# Side-chain recognition between a nanobody and a DNA repair methyltransferase

The site on this methylated-DNA--protein-cysteine methyltransferase from Opitutaceae posed a problem of mixed chemistry. Nonpolar patches, offered by proline, phenylalanine and methionine, shared a surface of helices and loops with glutamates and arginines. A binder had to cover the former while finding partners for any charges it shielded from water.

Target sequence: MNTYFCATLSTPCGPFSLCVDATGALVATAFGDTTALHGRLKSCQRLDDNSSVGATEGATSYHLIGDKCRVAPWVEEVRAYFAEERRDFDLPLAAIGSAFQQRVWSALRSIPFGETRSYGDLARALGTAPRAVGRANATNPICLIVPCHRVIGADGSLTGFAFGENIKRQLLEHERSVAMAPARTLAATG

Starting nanobody: QVQLVESGGGLVQAGASLRLSCAASGSSVNGLFPKFGWYRQAPGKQRELVAAIRSALSVTNYADSVKGRFTISRDRAKNMVYLQMNSLKPEDTAVYYCNFWGATLTGVEDSWGQGTQVTVSS

This is the structural model for those sequences.
């Protein structure tokens, strides 16, 4: 039985929910409320075991407890990201997934803020097929922080993001706007 | 392509108020993360930022010389950006420009209006 602590905050892309383990490491995020967060947790646990015998309700045993104080450091980093005060996230992660999923998610974390990569580029780097990268990208338990939104089709298509193309576009436009803003837009900040 | 049209400038006495309006149009205007700003340029001076409003969070910032007197706001339904200018001083005399900055997946947009004159007599 795992205990996870969660909170939901408002963002320009809508409600965003996060949960951490007892150490404060981020386990999952979702665009949505705690129902969406449960969806991510259940989906990720189902995909980390290919055994038909091992897929049990016991493998999804967790308690999700609302606790803003335990999640507050992550809530502040997400707020700062959308407020254009932060580009990177510095707090620990504890993503649950198969060894292959972990390799893909690690590769996602290497994509710089404001940049994108194709599914093909990642597939070549990982020695796998683009479709497998796409599945791992779509099942990323820690969206935004593990930047699955930064992977796009070779033709520029925005498929493969678990929360839809509109939110993916919004995140990419945010990052490009921040990365390319001229210095004059910041001259009068206090 | 974003188009910006300023209005509301004029000649007023010190201590008066004016409200500048910026009508914005174009496909990028309704994005979540545009940056709008009011800038001003007095004769012989460089253009300076007066106030900015950014992101859907409506985060604002102001030049020190106008804090407490000026307020920037946005009406998304009407595609308008406003600058409410209270307690005007002769030092506020300038041409005021509306600016839009936004990014898309394929490019950036940096658009300016034509400017509106504000003159504050002592």
């Amino acid at each position: 039985m795992n205990t996870y602590f969660c909170a939901t905050l408002s963002t320009p892309c809508g409600p965003f929910s996060l949960c951490v383990d007892a150490t404060g490491a981020l386990v999952a995020t979702a665009f949505g409320d705690t129902t969406a967060l449960h969806g991510r947790l259940k989906s990720c646990q189902r995909l980390d075991d290919n055994s038909s015998v091992g897929a049990t309700e016991g493998a999804t045993s967790y308690h999700l407890i609302g606790d803003k104080c335990r999640v507050a450091p992550w809530v502040e980093e997400v707020r700062a990201y959308f407020a254009e005060e932060r580009r990177d996230f510095d707090l620990p992660l504890a993503a649950i997934g198969s060894a292959f999923q972990q390799r893909v998610w690690s590769a996602l974390r290497s994509i710089p803020f404001g940049e994108t990569r194709s599914y093909g580029d990642l597939a070549r780097a990982l020695g796998t097929a683009p479709r497998a990268v796409g599945r791992a990208n779509a099942t990323n338990p820690i969206c935004l922080i593990v930047p699955c939104h930064r992977v796009i089709g070779a033709d520029g298509s925005l498929t493969g993001f678990a929360f839809g193309e509109n939110i993916k576009r919004q995140l990419l436009e945010h990052e490009r706007s921040v990365a390319m803003a001229p210095a004059r837009t910041l001259a009068a900040t206090g | 392509q974003v188009q910006l049209v300023e209005s509301g400038g004029g000649l007023v006495q010190a201590g008066a108020s004016l409200r500048l309006s910026c009508a914005a149009s174009g496909s990028s205007v309704n994005g979540l993360f545009p940056k709008f700003g009011w800038y001003r340029q007095a004769p012989g001076k460089q253009r300076e930022l007066v106030a900015a409003i950014r992101s859907a969070l409506s985060v604002t910032n102001y030049a020190d010389s106008v804090k407490g007197r000026f307020t920037i706001s946005r009406d998304r339904a009407k595609n308008m950006v406003y600058l409410q200018m209270n307690s005007l001083k002769p030092e506020d005399t300038a041409v005021y420009y509306c600016n839009f900055w936004g990014a898309t997946l394929t490019g950036v947009e940096d658009s300016w209006g034509q400017g509106t004159q504000v003159t504050v007599s002592s």

All structures and binding effects described here were computed, and none was measured. Numbering runs sequentially along each chain, without an antibody scheme. Each step made changes to the incumbent, the best nanobody up to that point.

## L57F/W101M/V108M

L57F/W101M/V108M was predicted to weaken binding. In CDR2, L57 had rested on the target's P12 and F82. In CDR3, W101 had covered target M180, A181 and P182 and hydrogen-bonded to the S177 backbone, while V108 also touched M180. The replacements stayed hydrophobic but altered shape, and the variant could not be placed reliably, leaving the cause unassigned.

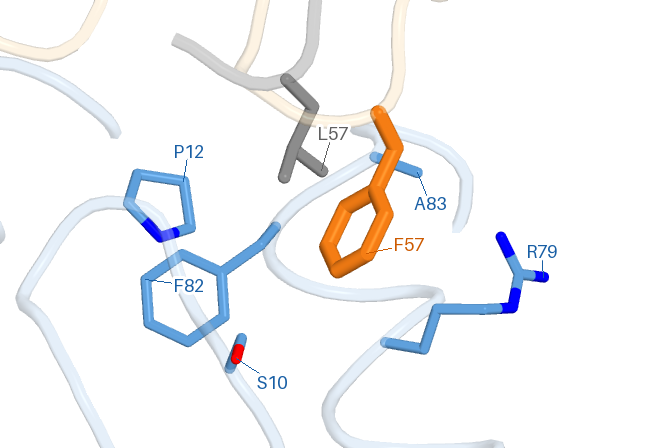
L57F near target P12, F82 and A83, with the old side chain gray, the new one orange and target residues blue. Dashes in these pictures mark polar contacts in a single prediction; the discussion ignores those that don't recur across predictions.

## L32V/R54F/D110E

Predicted affinity was lower with L32V/R54F/D110E. L32 in CDR1 had lain against target Q170, while R54 in CDR2 and D110 in CDR3 had formed salt bridges with target E84 and R184, respectively. Phenylalanine cannot pair with a carboxylate, which may have mattered, but the changes came together and yielded no trustworthy pose.

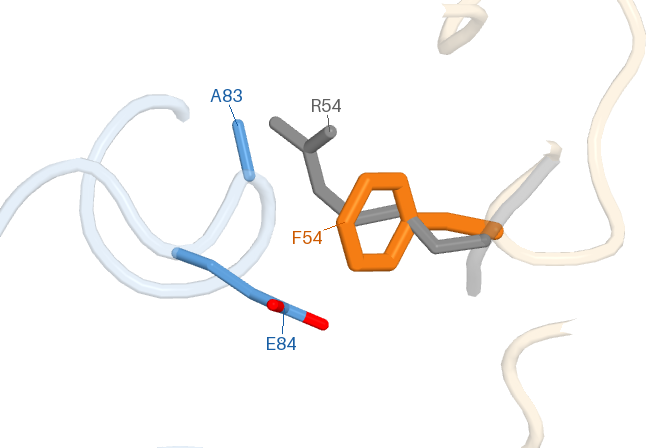
R54F beside target A83 and E84, with the variant laid onto the earlier pose.

## W101I

On its own, W101I was predicted to weaken binding. No dependable complex emerged, so the explanation is an inference: isoleucine lacks both the broad ring that covered target M180 through P182 and an NH to offer the S177 backbone.

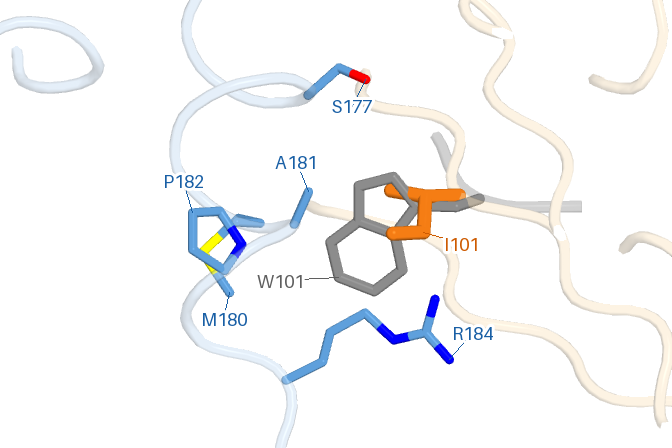
W101I near target S177, M180, A181 and P182.

## W101F/D110N

W101F/D110N lowered predicted affinity, and the binding geometry was uncertain. Phenylalanine kept an aromatic face but no hydrogen-bond donor, while asparagine removed the charge that paired with target R184. Either loss could have contributed, and the starting design remained the incumbent.

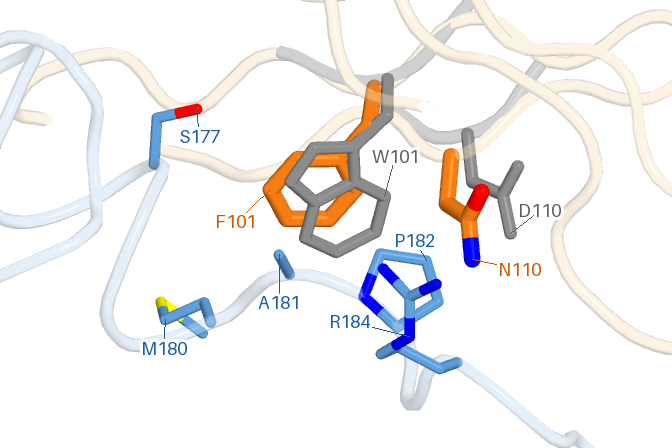
W101F/D110N near target S177, M180 and R184.

## L32T

L32T was predicted to strengthen binding and became the incumbent. Leucine had only packed against target Q170; threonine kept that contact, hydrogen-bonded to Q170 and also touched P12. A small side chain with both a methyl and a hydroxyl apparently suited this partly polar spot, although the binder's N99 lost its hydrogen bond to target R184.

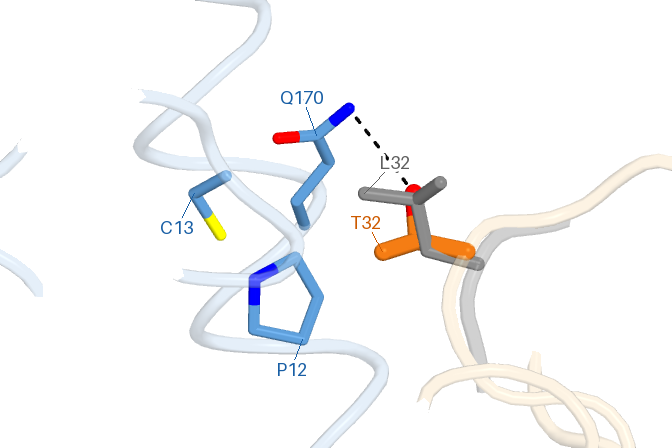
L32T among target P12, C13 and Q170.

## L57A/G102S

With L57A/G102S, predicted affinity was much lower. L57 had been covering target P12, F82 and A83, whereas G102 in CDR3 only grazed S177. Trimming leucine to a methyl group plausibly exposed the nonpolar patch, but with no reliable pose, a cost from serine could not be excluded.

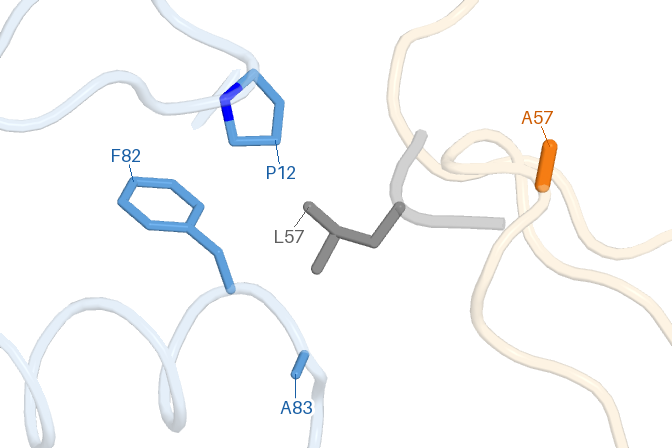
L57A near target P12, F82 and A83, with the variant superimposed on the earlier pose.

## K35V/L105Q/T106V

K35V/L105Q/T106V was predicted to weaken binding greatly. Valine removed the CDR1 charge that had paired with target E84, and glutamine put a polar amide where CDR3's L105 had lain against target L158, R169 and L172. T106 had merely brushed target R176. The first two changes seemed the likelier causes, though the complex was too uncertain to tell.

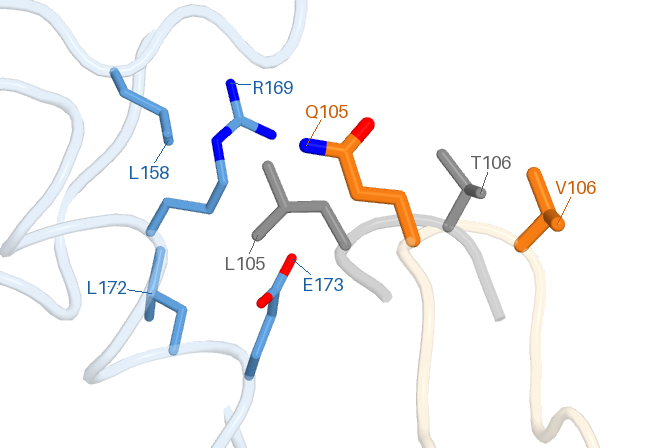
L105Q/T106V near target L158, R169, L172 and E173, with the variant laid onto the earlier pose.

## G102L

Predicted affinity was higher with G102L, which was carried forward. Glycine had scarcely reached target S177, and leucine made no persistent target contact, so direct packing did not explain the gain. Elsewhere, framework L49 met target T185 and N99 regained its hydrogen bond to R184, while W101 lost its hydrogen bonding to S177. Replacing a flexible glycine may have adjusted the loop.

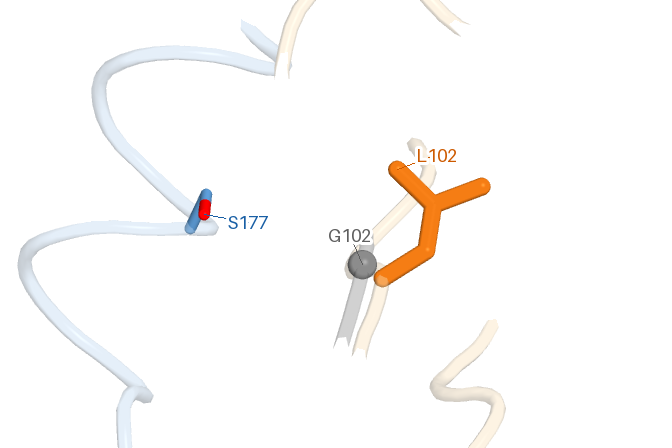
G102L near target S177.

## T32F/L105W/G107Y

T32F/L105W/G107Y sharply lowered predicted affinity. T32 had sat against target Q170, L105 against L158, R169, L172 and E173, and G107 in CDR3 at the fringe of R176. Adding aromatic rings at all these positions may have crowded the interface, but no convincing pose was available to show it.

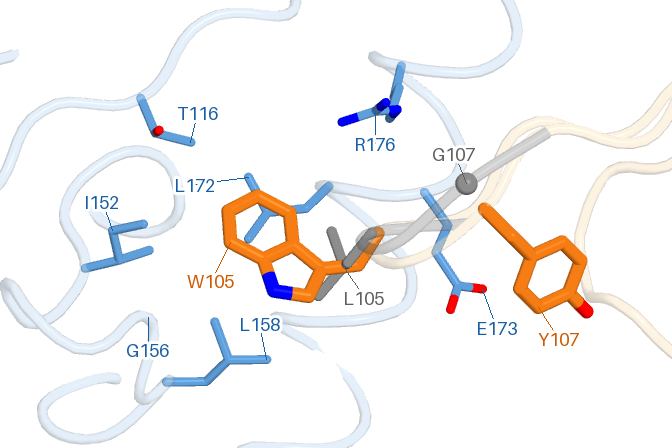
L105W/G107Y near target I152, L158, L172, E173 and R176.

## K35R/T104Y

Binding was predicted to be much weaker with K35R/T104Y. K35 had paired with target E84 and hydrogen-bonded to S177, while T104 in CDR3 had bonded to target R176 through its backbone. In principle the new residues could do the same, so the old contacts did not account for the loss, and the new ones were unresolved.

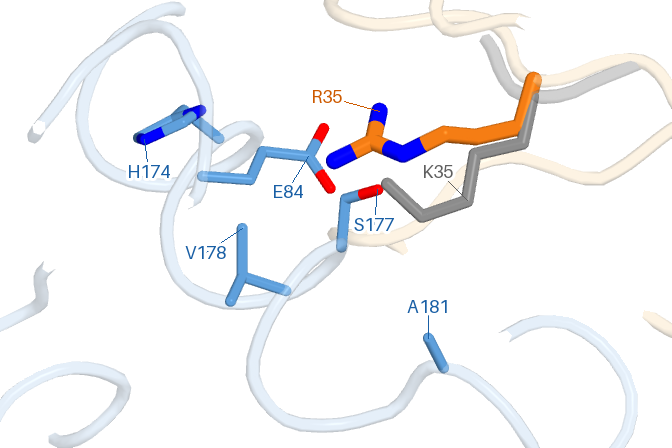
K35R near target E84, H174 and S177, with the variant superimposed on the earlier pose.

## K35R/V59I

K35R/V59I was predicted to strengthen binding, and the pair entered the incumbent. R35 retained the salt bridge to target E84 and the hydrogen bond to S177, and also reached the S177 backbone, as a guanidinium's wider spread of donors allows. In CDR2, I59 rested on target A83 just as valine had. Neither change could be credited separately.

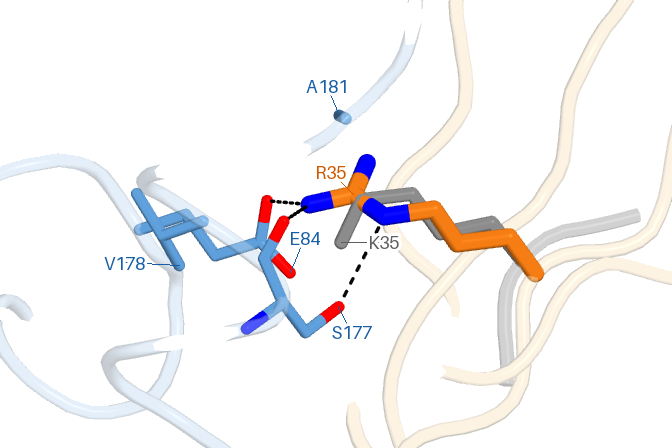
K35R near target E84, S177, V178 and A181.

## T104Y

T104Y alone made predicted affinity much lower, leaving no well-defined complex. Threonine's contact with target R176 had used only its backbone, so the contacts offered no clear cause. The result did suggest that tyrosine had also been the liability in K35R/T104Y.

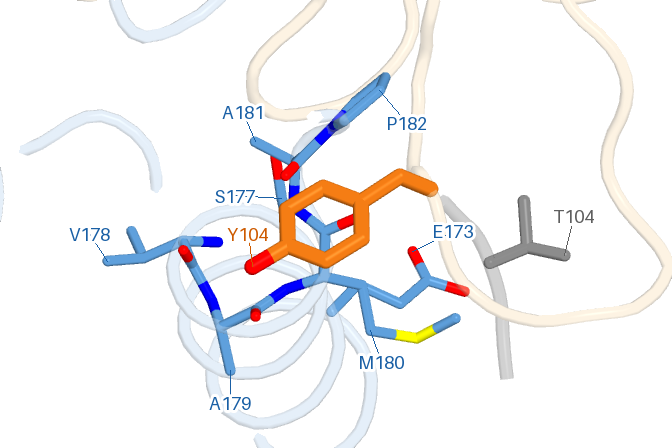
T104Y near target E173, S177 and M180, with the variant laid onto the earlier pose.

## A56E/I59Y/N61Q

A56E/I59Y/N61Q, all in CDR2, was predicted to weaken binding. A56, I59 and N61 had packed against target P12, A83 and T189, respectively, but their larger replacements only skimmed the target. The nanobody shifted: T32 traded P12 and its Q170 hydrogen bond for contacts with target R169 and E173, and the binder's F33 left target F82. Snug nonpolar contacts had apparently given way to looser ones.

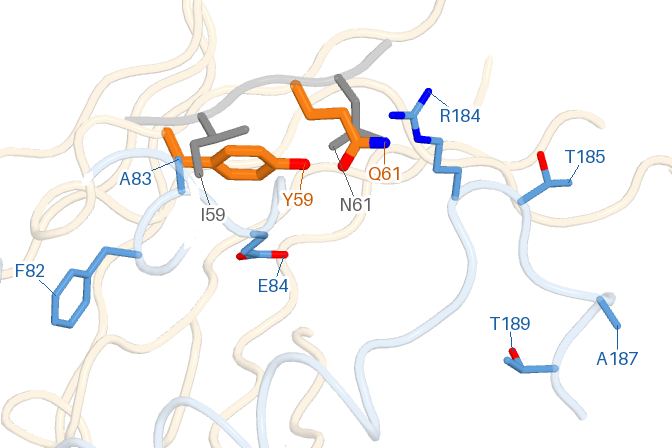
I59Y/N61Q near target A83, E84, R184 and T189.

## L57K/G107S

Predicted affinity fell steeply with L57K/G107S. L57 had covered target F82 and A83, but lysine held no lasting contact, consistent with a charge being ill suited to that patch. S107 gained a backbone hydrogen bond to target R176. The pose moved, bringing framework R47 and L49 to target L186 and R184, while T32 lost its hold on P12 and its Q170 hydrogen bond, and R35 its salt bridge to E84.

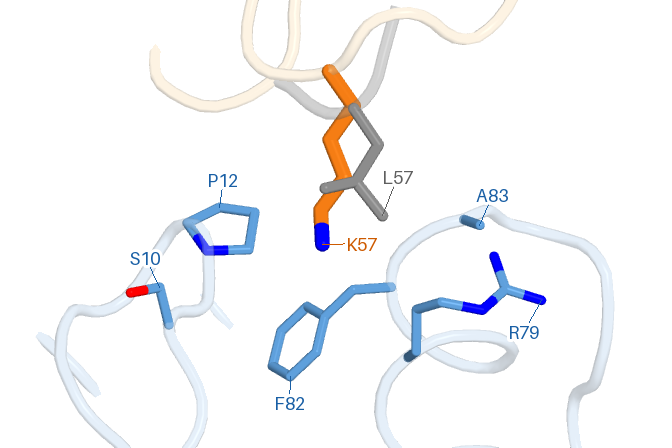
L57K near target P12, R79, F82 and A83.

## R54K

R54K left predicted affinity essentially unchanged, and the incumbent kept arginine. Lysine preserved both the packing and the salt bridge with target E84, although framework Y39 lost a hydrogen bond to target R184. A positive charge on a long chain seemed sufficient here.

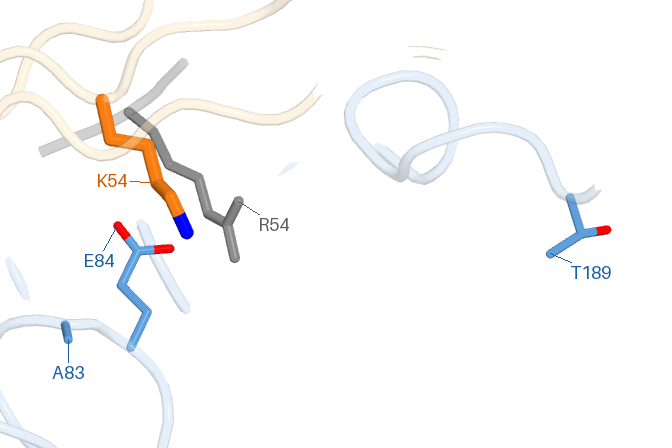
R54K near target A83, E84 and T189.

## G31R/T104Y/G107R

G31R/T104Y/G107R was predicted to strengthen binding greatly and became the incumbent. Where G31 in CDR1 had made no stable contact, arginine formed a salt bridge with target E173 and packed against R169, despite their like charges. Y104 exchanged the backbone bond to target R176 for packing on R169, L172 and E173. R107 found no steady partner.

Elsewhere, F33 reached target C13, R54 bonded to H174 and W101 recovered the S177 backbone, though other S177 contacts were lost. Since T104Y alone had sharply lowered predicted affinity in the same incumbent, one or both arginines evidently altered its setting, perhaps by repositioning the loops.

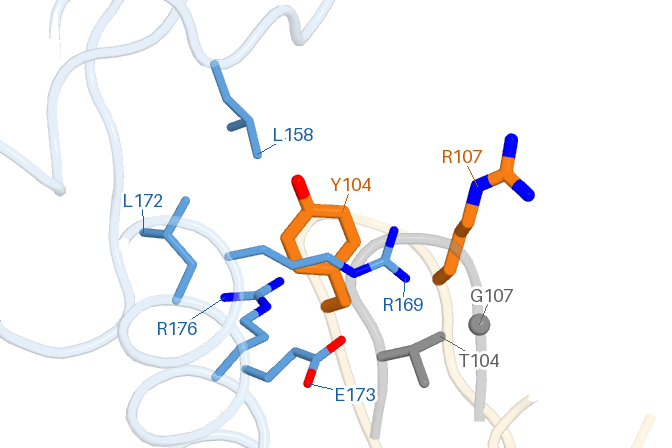
T104Y/G107R near target L158, R169, L172, E173 and R176.

## The resulting design

The best design overall carried G31R/L32T/K35R/V59I/G102L/T104Y/G107R. Its predicted affinity was much higher than that of the starting nanobody, and its interface was modelled with confidence.

Final sequence: QVQLVESGGGLVQAGASLRLSCAASGSSVNRTFPRFGWYRQAPGKQRELVAAIRSALSITNYADSVKGRFTISRDRAKNMVYLQMNSLKPEDTAVYYCNFWLAYLTRVEDSWGQGTQVTVSS

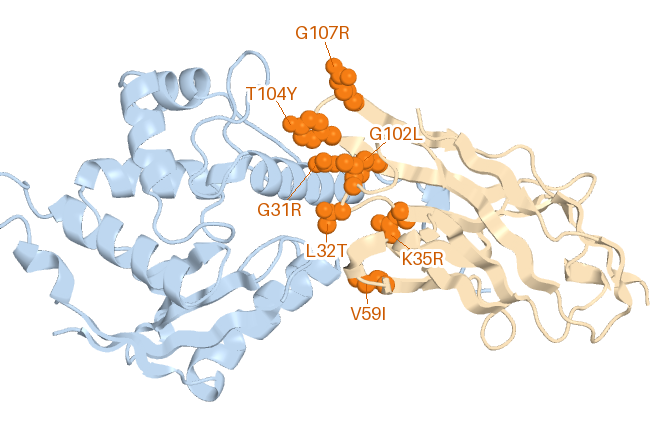
The whole final complex, with the target pale blue, the binder pale orange and side chains that differ from the start as orange spheres.

## What this target wants from a binder

The predictions favored nonpolar cover for the target's P12, F82 and A83, supplied by binder F33, A56, L57 and I59, with a small hydroxyl-bearing residue at 32 beside target Q170. They favored tryptophan at 101, whose ring spanned target M180 through P182 and could bond to the S177 backbone. Leucine was preferred to glycine at 102 and was retained at 105.

Around this packing, the favored design matched charges: positive residues at 35 and 54 for target E84, with lysine or arginine serving at 54, arginine at 31 for E173, and aspartate at 110 for R184. Tyrosine at 104 packed on the target's R169 to E173 helix, but was favored only alongside R31 and R107.

The predictions argued against T104Y alone and against shrinking W101. Less firmly, because the changes came in groups, they disfavored replacing L57 or L105, removing the charges at 35, 54 or 110, and enlarging several interface side chains at once within CDR2.